User: What surface does this minibinder cover on its target, a putative phospholipid N-methyltransferase from Verrucomicrobiota?

Target sequence: MHFILAGLFQHMQTGAVVPSQRFLIGKMLAPVPPDYQGRVVELGAGCGPLTLRLASKCPAARVLACEINPVLARDLRSHIKARGLGERVEVVSQPAQRLLSRLGRAEVEPVDFIISGIPLANLGGEKARALIGTISRTLTRGGMYIQFQHSLLDRKRIHSVFPKLRTVPAFLNFPPAFVYYAQH

Starting binder, 70 residues: MKEIEELEKKGKKEIKAAKSLDEVLKYSQKYIKILKEGAEKYKDDPEKYKAFMKAMIAIDDEAEKAFNKF

The two are predicted to dock like this:
């Protein structure tokens, strides 16, 4: 909380109106403790703004970032290499569903956090439901699914799978967003 | 500055009293719109800009509490 406020006010000095992306990322990462040492899976990493902030916030965490667009995945790998993060941050370029199915079968390491920026509205109801179900099966029992959307449309769908659901507005974000924290 | 604090207070009161998710959304967006317009208008006044940002964060926090009642 204090860090987020400080960051917002620093941008005011540079003439920025509202630091939209930082606010959203802060809300998405809030549940992950800074001293977390396990695995975090990120779905829809893009060019890595959340990926890099996560690695900075949680220096002992191992991050598996999934990005289906190979150009974006390559750019993210470059950013990871430039920051010396290659030993604990891995980028995989494949569909999220395929990655999660492999993790469930491998059972090498528990996944306590799955963070998704994949737009559920763009998947359609069947695919969105399938992805949420796979996320639920991949998480440890005490784990958390963290998702952002620009609407409340998928709230009920997430809640049908995860009995504990918090909705956190990110109205300073442009466009406005909602962050969901879902747990068993 | 006093006006911004009163706007925040009024917004939190309405959001806290909301009876549905639709009301929480309606009241939150009403006050966030006003506060965002204020922050844009006074973007070159560090003290006023900071006060608008603080008020918007407070509205977001109250909205979170209210959303999770339903």
């Amino acid at each position: 909380m204090h860090f987020i406020l400080a960051g917002l006010f620093q941008h005011m000095q540079t003439g920025a109106v509202v630091p939209s992306q930082r606010f959203l990322i802060g809300k998405m990462l809030a549940p992950v403790p800074p001293d977390y040492q396990g695995r975090v899976v990120e779905l829809g990493a893009g060019c890595g703004p959340l990926t890099l902030r996560l690695a900075s916030k949680c220096p002992a965490a191992r991050v598996l970032a999934c990005e289906i667009n190979p150009v974006l995945a390559r750019d993210l790998r470059s950013h990871i290499k430039a920051r010396g993060l290659g030993e604990r941050v891995e980028v995989v370029s494949q569909p999220a569903q395929r990655l999660l199915s492999r993790l469930g079968r491998a059972e090498v390491e528990p996944v306590d956090f799955i963070i998704s920026g994949i737009p559920l509205a763009n998947l359609g109801g069947e695919k969105a439901r399938a992805l949420i179900g796979t996320i639920s099966r991949t998480l440890t029992r005490g784990g958390m699914y963290i998702q952002f959307q620009h609407s409340l449309l998928d709230r009920k769908r997430i809640h049908s799978v995860f009995p504990k659901l918090r909705t956190v507005p990110a109205f300073l974000n442009f466009p406005p967003a909602f962050v969901y924290y879902a747990q068993h | 500055m006093k006006e911004i604090e009163e706007l925040e207070k009024k917004g939190k009161k309405e959001i806290k009293a909301a009876k549905s998710l639709d009301e929480v959304l309606k009241y939150s967006q009403k006050y966030i719109k006003i506060l965002k317009e204020g922050a844009e208008k006074y973007k070159d006044d560090p003290e006023k800009y900071k006060a608008f940002m603080k008020a918007m964060i407070a509205i977001d926090d109250e909205a979170e509490k209210a959303f999770n009642k339903f």

Expert: The site centres on a strand and the loop that follows it, with parts of nearby helices at the edges. It is largely hydrophobic, with a few positively charged side chains. Every structure and binding effect here is a computer prediction, not a measurement.

User: Is the binder variant with Ile57Phe and Phe67Gln predicted to bind more strongly?

Expert: No, it is predicted to be weaker. Both mutations sit in helix 3, one adding an aromatic ring and the other trading a ring for a polar amide. Neither this variant nor the start has a reliable placement on the target, so contacts cannot explain the difference. The start remains the baseline, the design to beat.

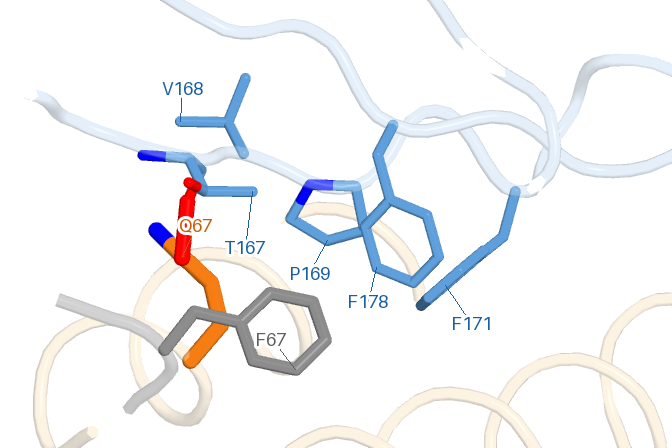
Binder mutation Phe67Gln is shown with target Thr167, Pro169, Phe171 and Phe178, with the old side chain gray, the new one orange and target residues blue. Each close-up shows one of several predicted models, with close polar atoms joined by dashes; the discussion ignores those that don't recur across predictions.

User: How would you categorise Asp60Glu: affinity-enhancing, affinity-reducing or affinity-neutral?

Expert: Affinity-enhancing, by prediction. The binder now settles into a defined position. Its Glu60, in helix 3, forms a salt bridge with target Lys27, rests against target Pro169 and Ala170, and hydrogen-bonds to the backbone of target Phe171. Glutamate keeps aspartate's charge but is one methylene longer, which probably brings those partners within reach. This variant becomes the baseline.

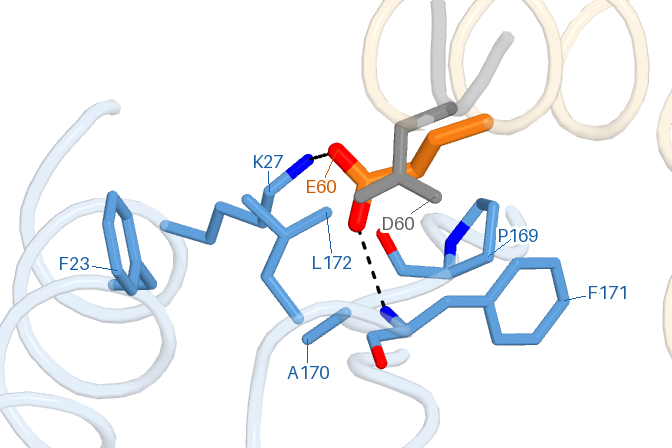
Binder mutation Asp60Glu is shown with target Lys27, Pro169, Ala170 and Phe171.

User: Is Ala63Ser with Glu64Asn an upgrade?

Expert: No, a predicted downgrade. In the baseline's helix 3, Ala63 grazes target Pro169 and Phe171, while Glu64 pairs with target Arg166 and lies against target Val168 and Pro169. The variant has no dependable placement. Neutral, shorter asparagine cannot form that salt bridge, and serine adds polarity beside hydrophobic groups, so either could be responsible. Neither is kept.

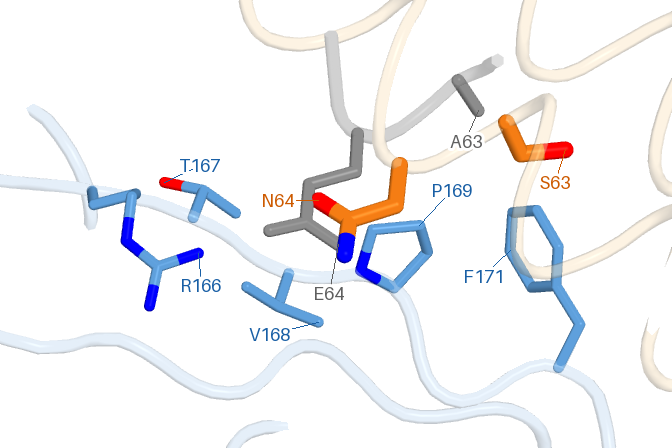
Binder mutations Glu64Asn and Ala63Ser are shown with target Arg166, Val168, Pro169 and Phe171.

User: Suppose someone swaps in Phe67Tyr. Would that help binding?

Expert: No, the modelled result is a large downgrade. Binder Phe67 nestles among target Thr167, Pro169, Phe171 and Phe178, and with tyrosine the binder's position becomes uncertain. The added hydroxyl may be hard to accommodate as this baseline sits on the target. Phe67 stays.

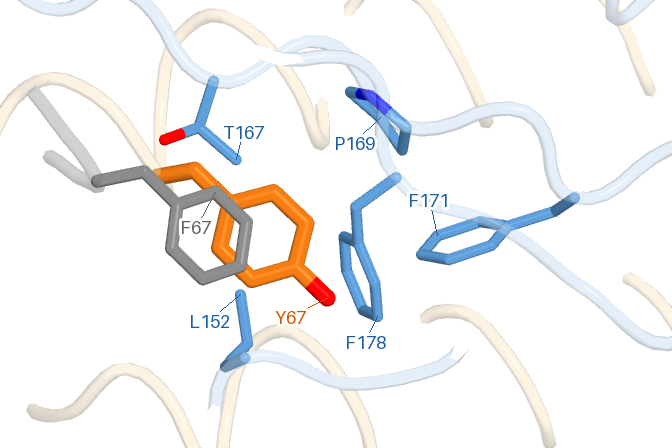
Binder mutation Phe67Tyr is shown with target Leu152, Pro169, Phe171 and Phe178.

User: Does Glu64Lys impair binding?

Expert: Yes, predicted binding is impaired. Lysine still lies against target Val168 and Pro169, but the salt bridge to target Arg166 gives way to two positive charges close together. Since that packing survives, charge reversal is the likely cause. The baseline keeps Glu64.

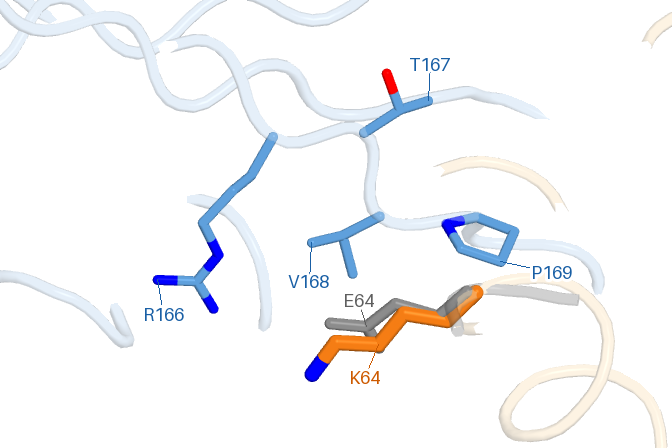
Binder mutation Glu64Lys is shown with target Arg166, Val168 and Pro169.

User: Is the Ile57Ala variant a stronger binder?

Expert: No, it is expected to bind about as well. Binder Ile57 only brushes target Leu172, and alanine makes no lasting contact, so there seems little to lose. Elsewhere, binder Lys36 gains a hydrogen bond to the backbone of target Asn173, without a net benefit. The mutation is not carried forward.

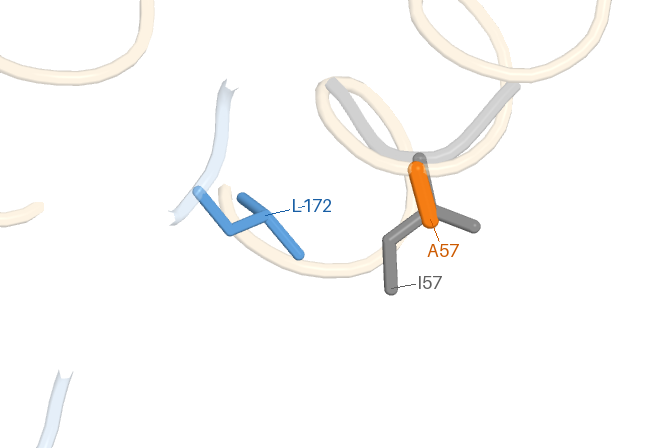
Binder mutation Ile57Ala is shown with target Leu172.

User: Does Asp22Ser count as enhancing, reducing or neutral for affinity?

Expert: Enhancing, as computed. Position 22, in binder helix 2, has no persistent target contact with either side chain. The hydrogen bond from binder Lys36 to the target Asn173 backbone appears again, but it also accompanies the neutral Ile57Ala, so the contacts do not explain the gain. Ser22 joins the baseline.

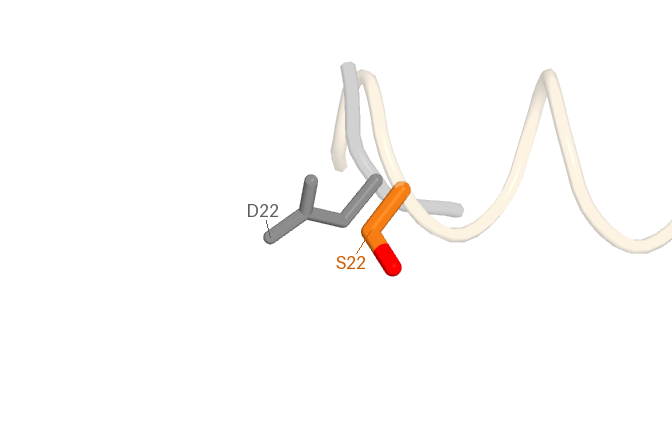
Binder mutation Asp22Ser is shown, with no target residue near enough to draw.

User: With Ser22 in place, is Phe67Tyr an upgrade?

Expert: No, again a large predicted downgrade. Binder Phe67 still sits against target Thr167, Pro169, Phe171 and Phe178, and the tyrosine variant again cannot be placed reliably. Ser22 apparently does not help accommodate the hydroxyl, and the baseline stands.

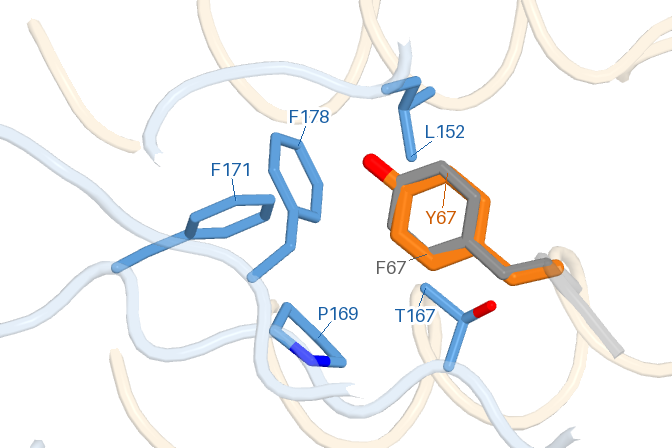
Binder mutation Phe67Tyr is shown with target Thr167, Pro169, Phe171 and Phe178.

User: Suppose Ser28Trp and Phe67Val go in together. Would that be an upgrade?

Expert: No, a steep drop in predicted binding. In the baseline, small Ser28 of helix 2 fits against target Phe171, which the binder's Phe67 ring also meets. The variant lacks a well-defined binding position. Tryptophan may crowd the interface, and valine may be too short to cover the ring's patch, but their effects cannot be separated. Both are dropped.

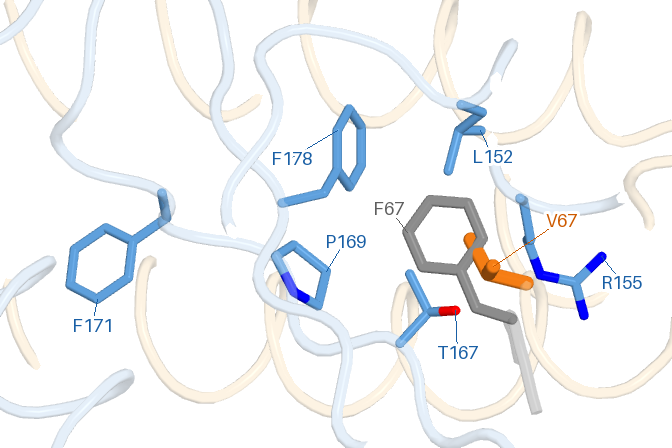
Binder mutation Phe67Val is shown with target Thr167, Pro169, Phe171 and Phe178.

User: Does Ala39Lys combined with Phe67Tyr impair binding?

Expert: No, it improves predicted binding, and the binder shifts on the target. Its Tyr67 keeps phenylalanine's partners, adds target Leu152, and makes a hydrogen bond to target Arg155 through its own backbone. Binder Leu21, Leu25 and Ile32 gain contacts with target Leu152, Phe3 and Pro176, respectively. In exchange, binder Leu25 leaves target Phe178, and binder Lys36 loses its hydrogen bonds to the target backbone at Phe171 and Asn173.

Position 39, in helix 2, makes no stable target contact before or after. Yet tyrosine alone fares far worse on the same baseline, so Lys39 may indirectly favor an arrangement with room for the hydroxyl. Its effect without tyrosine is unknown. Both mutations enter the baseline.

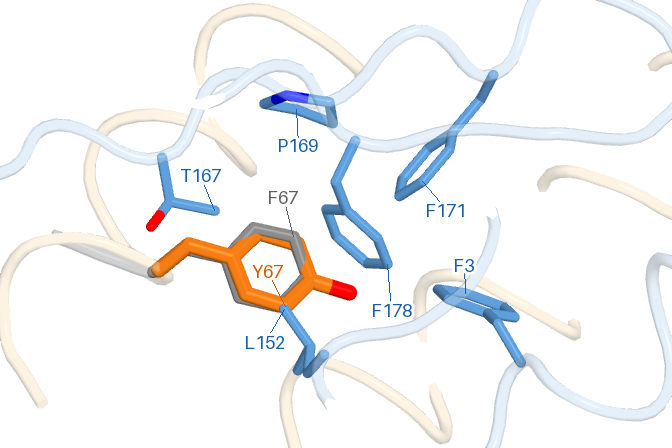
Binder mutation Phe67Tyr is shown with target Phe3, Leu152, Pro169 and Phe178, with the old binder laid onto the new pose.

User: Does the Glu64Val variant bind more strongly?

Expert: No, it is modelled as much weaker. Binder Glu64 lies along target Arg166, Val168 and Pro169 while pairing with the arginine's charge. With valine, no trustworthy placement emerges. Valine is short, uncharged and less suited to a helix, so it probably sacrifices both reach and attraction. Glu64 stays.

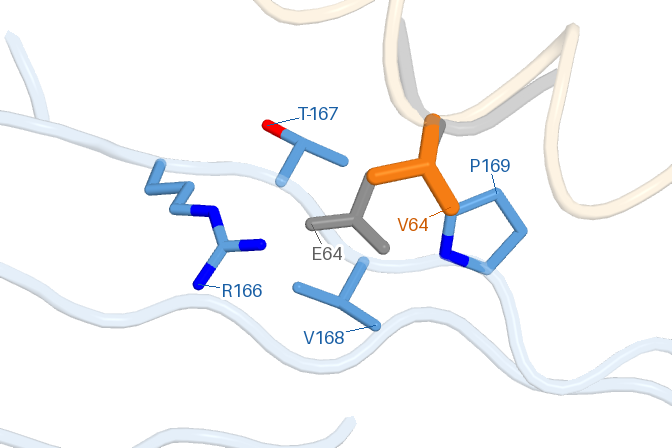
Binder mutation Glu64Val is shown with target Arg166, Val168 and Pro169.

User: Which category fits Glu60Tyr: enhancing, reducing or neutral?

Expert: Strongly affinity-reducing, by prediction. Binder Glu60 now bridges to target Lys27, touches target Pro169, and hydrogen-bonds to the target backbone at Phe171 and Leu172. The variant's position is unresolved. A bulky neutral ring presumably cannot replace a carboxylate that serves both the lysine and the backbone. The baseline is unchanged.

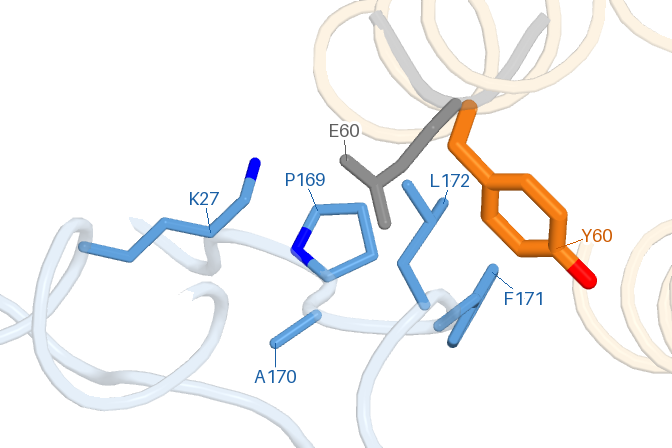
Binder mutation Glu60Tyr is shown with target Lys27, Pro169, Phe171 and Leu172, with the variant laid onto the earlier design's pose.

User: Is Ser28Tyr with Tyr67Phe an upgrade?

Expert: No, a large computed downgrade. Where binder Ser28 meets only target Phe171, Tyr28 also reaches target Pro169 and Phe178 and hydrogen-bonds to the target backbone at Phe171 and Ala177. Binder Glu60 gains packing against target Phe171 too. However, Phe67 lacks tyrosine's links to target Leu152 and Arg155 and its contact with target Phe171, and binder Leu25 loses target Phe3. The rings at 28 and 67 may compete for one patch, though neither mutation can be blamed alone. Neither is retained.

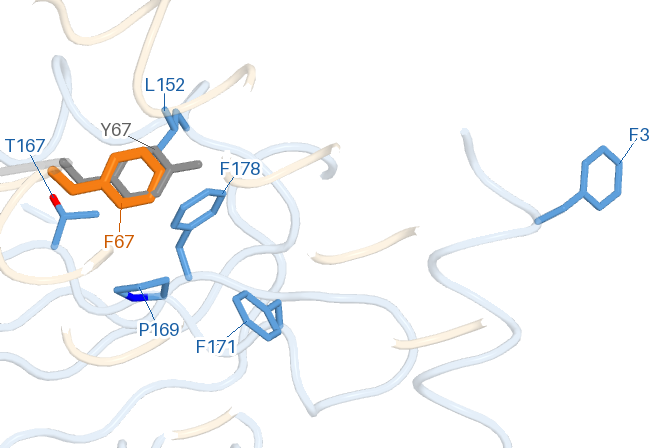
Binder mutation Tyr67Phe is shown with target Leu152, Pro169, Phe171 and Phe178.

User: Suppose Lys36Arg and Lys65Ile are swapped in. Would binding benefit?

Expert: Yes, that is a predicted upgrade. Neither lysine holds a steady target contact in the baseline. Binder Arg36, in helix 2, just skims target Phe174, while Ile65, in helix 3, has no regular target partner. Binder Leu25 also loses its contact with target Phe3. These small changes do not explain the gain or show which mutation matters. Both are carried forward.

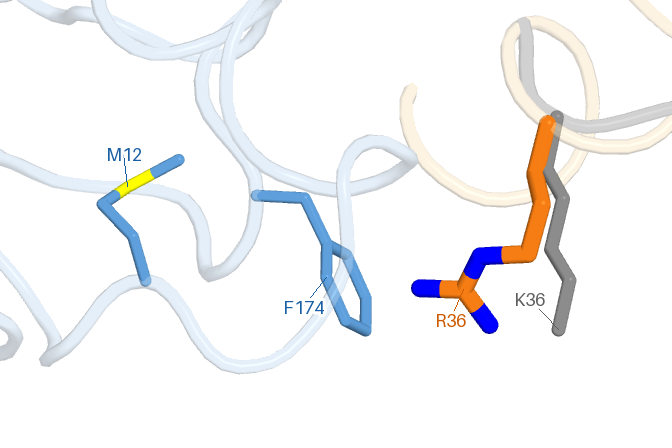
Binder mutation Lys36Arg is shown with target Met12 and Phe174.

User: Does Ala63Trp with Tyr67Leu impair binding?

Expert: Yes, binding is expected to suffer. Binder Trp63 presses against target Phe171, which alanine only grazes. Leu67 retains the backbone hydrogen bond to target Arg155 and contact with target Pro169 and Phe178, but loses target Leu152, Thr167 and Phe171. Binder Leu21 also parts from target Arg155. Leucine's smaller footprint is a plausible cause, although tryptophan could contribute. The baseline stays.

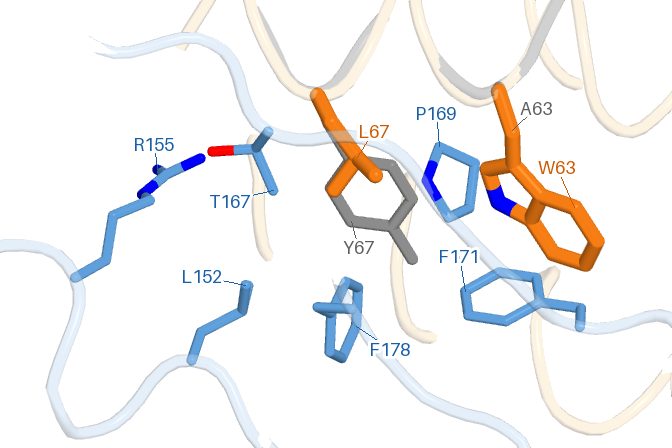
Binder mutations Tyr67Leu and Ala63Trp are shown with target Leu152, Arg155, Phe171 and Phe178, with the old binder laid onto the new pose.

User: Which design comes out best overall?

Expert: The one carrying Asp22Ser, Lys36Arg, Ala39Lys, Asp60Glu, Lys65Ile and Phe67Tyr. It is predicted to bind far better than the start, with a confidently modelled interface.

Its sequence: MKEIEELEKKGKKEIKAAKSLSEVLKYSQKYIKILREGKEKYKDDPEKYKAFMKAMIAIEDEAEIAYNKF

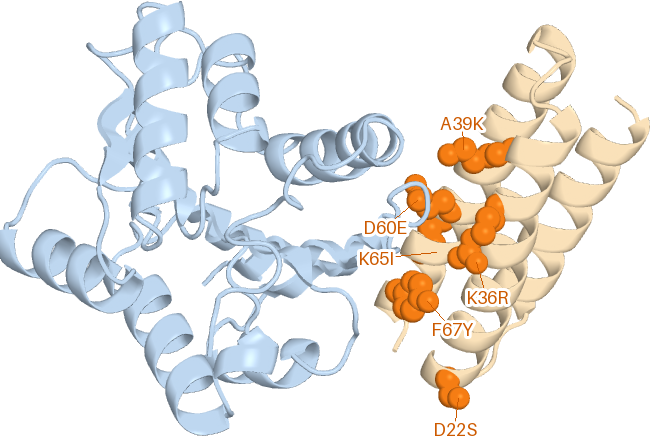
The whole final complex is shown with the target pale blue, the binder pale orange, and side chains that differ from the start as orange spheres.

User: What does this target want from a binder?

Expert: The predictions favor glutamates at binder positions 60 and 64, the first reaching target Lys27 and the loop backbone, the second pairing with target Arg166. They also favor an aromatic ring at binder position 67, covering target Thr167, Pro169, Phe171 and Phe178. Phenylalanine suits the earlier arrangement, while tyrosine is favored only alongside Lys39, in the shifted one.

Around these, the model places binder Leu35, Met53 and Ile57 against target Leu172, binder Ile32 against target Phe171 and Pro176, and binder Leu21 against target Leu152 and Arg155. Binder Asn68 hydrogen-bonds to the target Thr167 backbone. Positions away from the interface can matter too, as binder Ser22 shows.

The predictions disfavor shortening Glu60 or replacing it with a ring, and removing or reversing the charge of Glu64. They also lean against bulky residues at 28 and nonaromatic ones at 67, though that evidence comes only from paired mutations.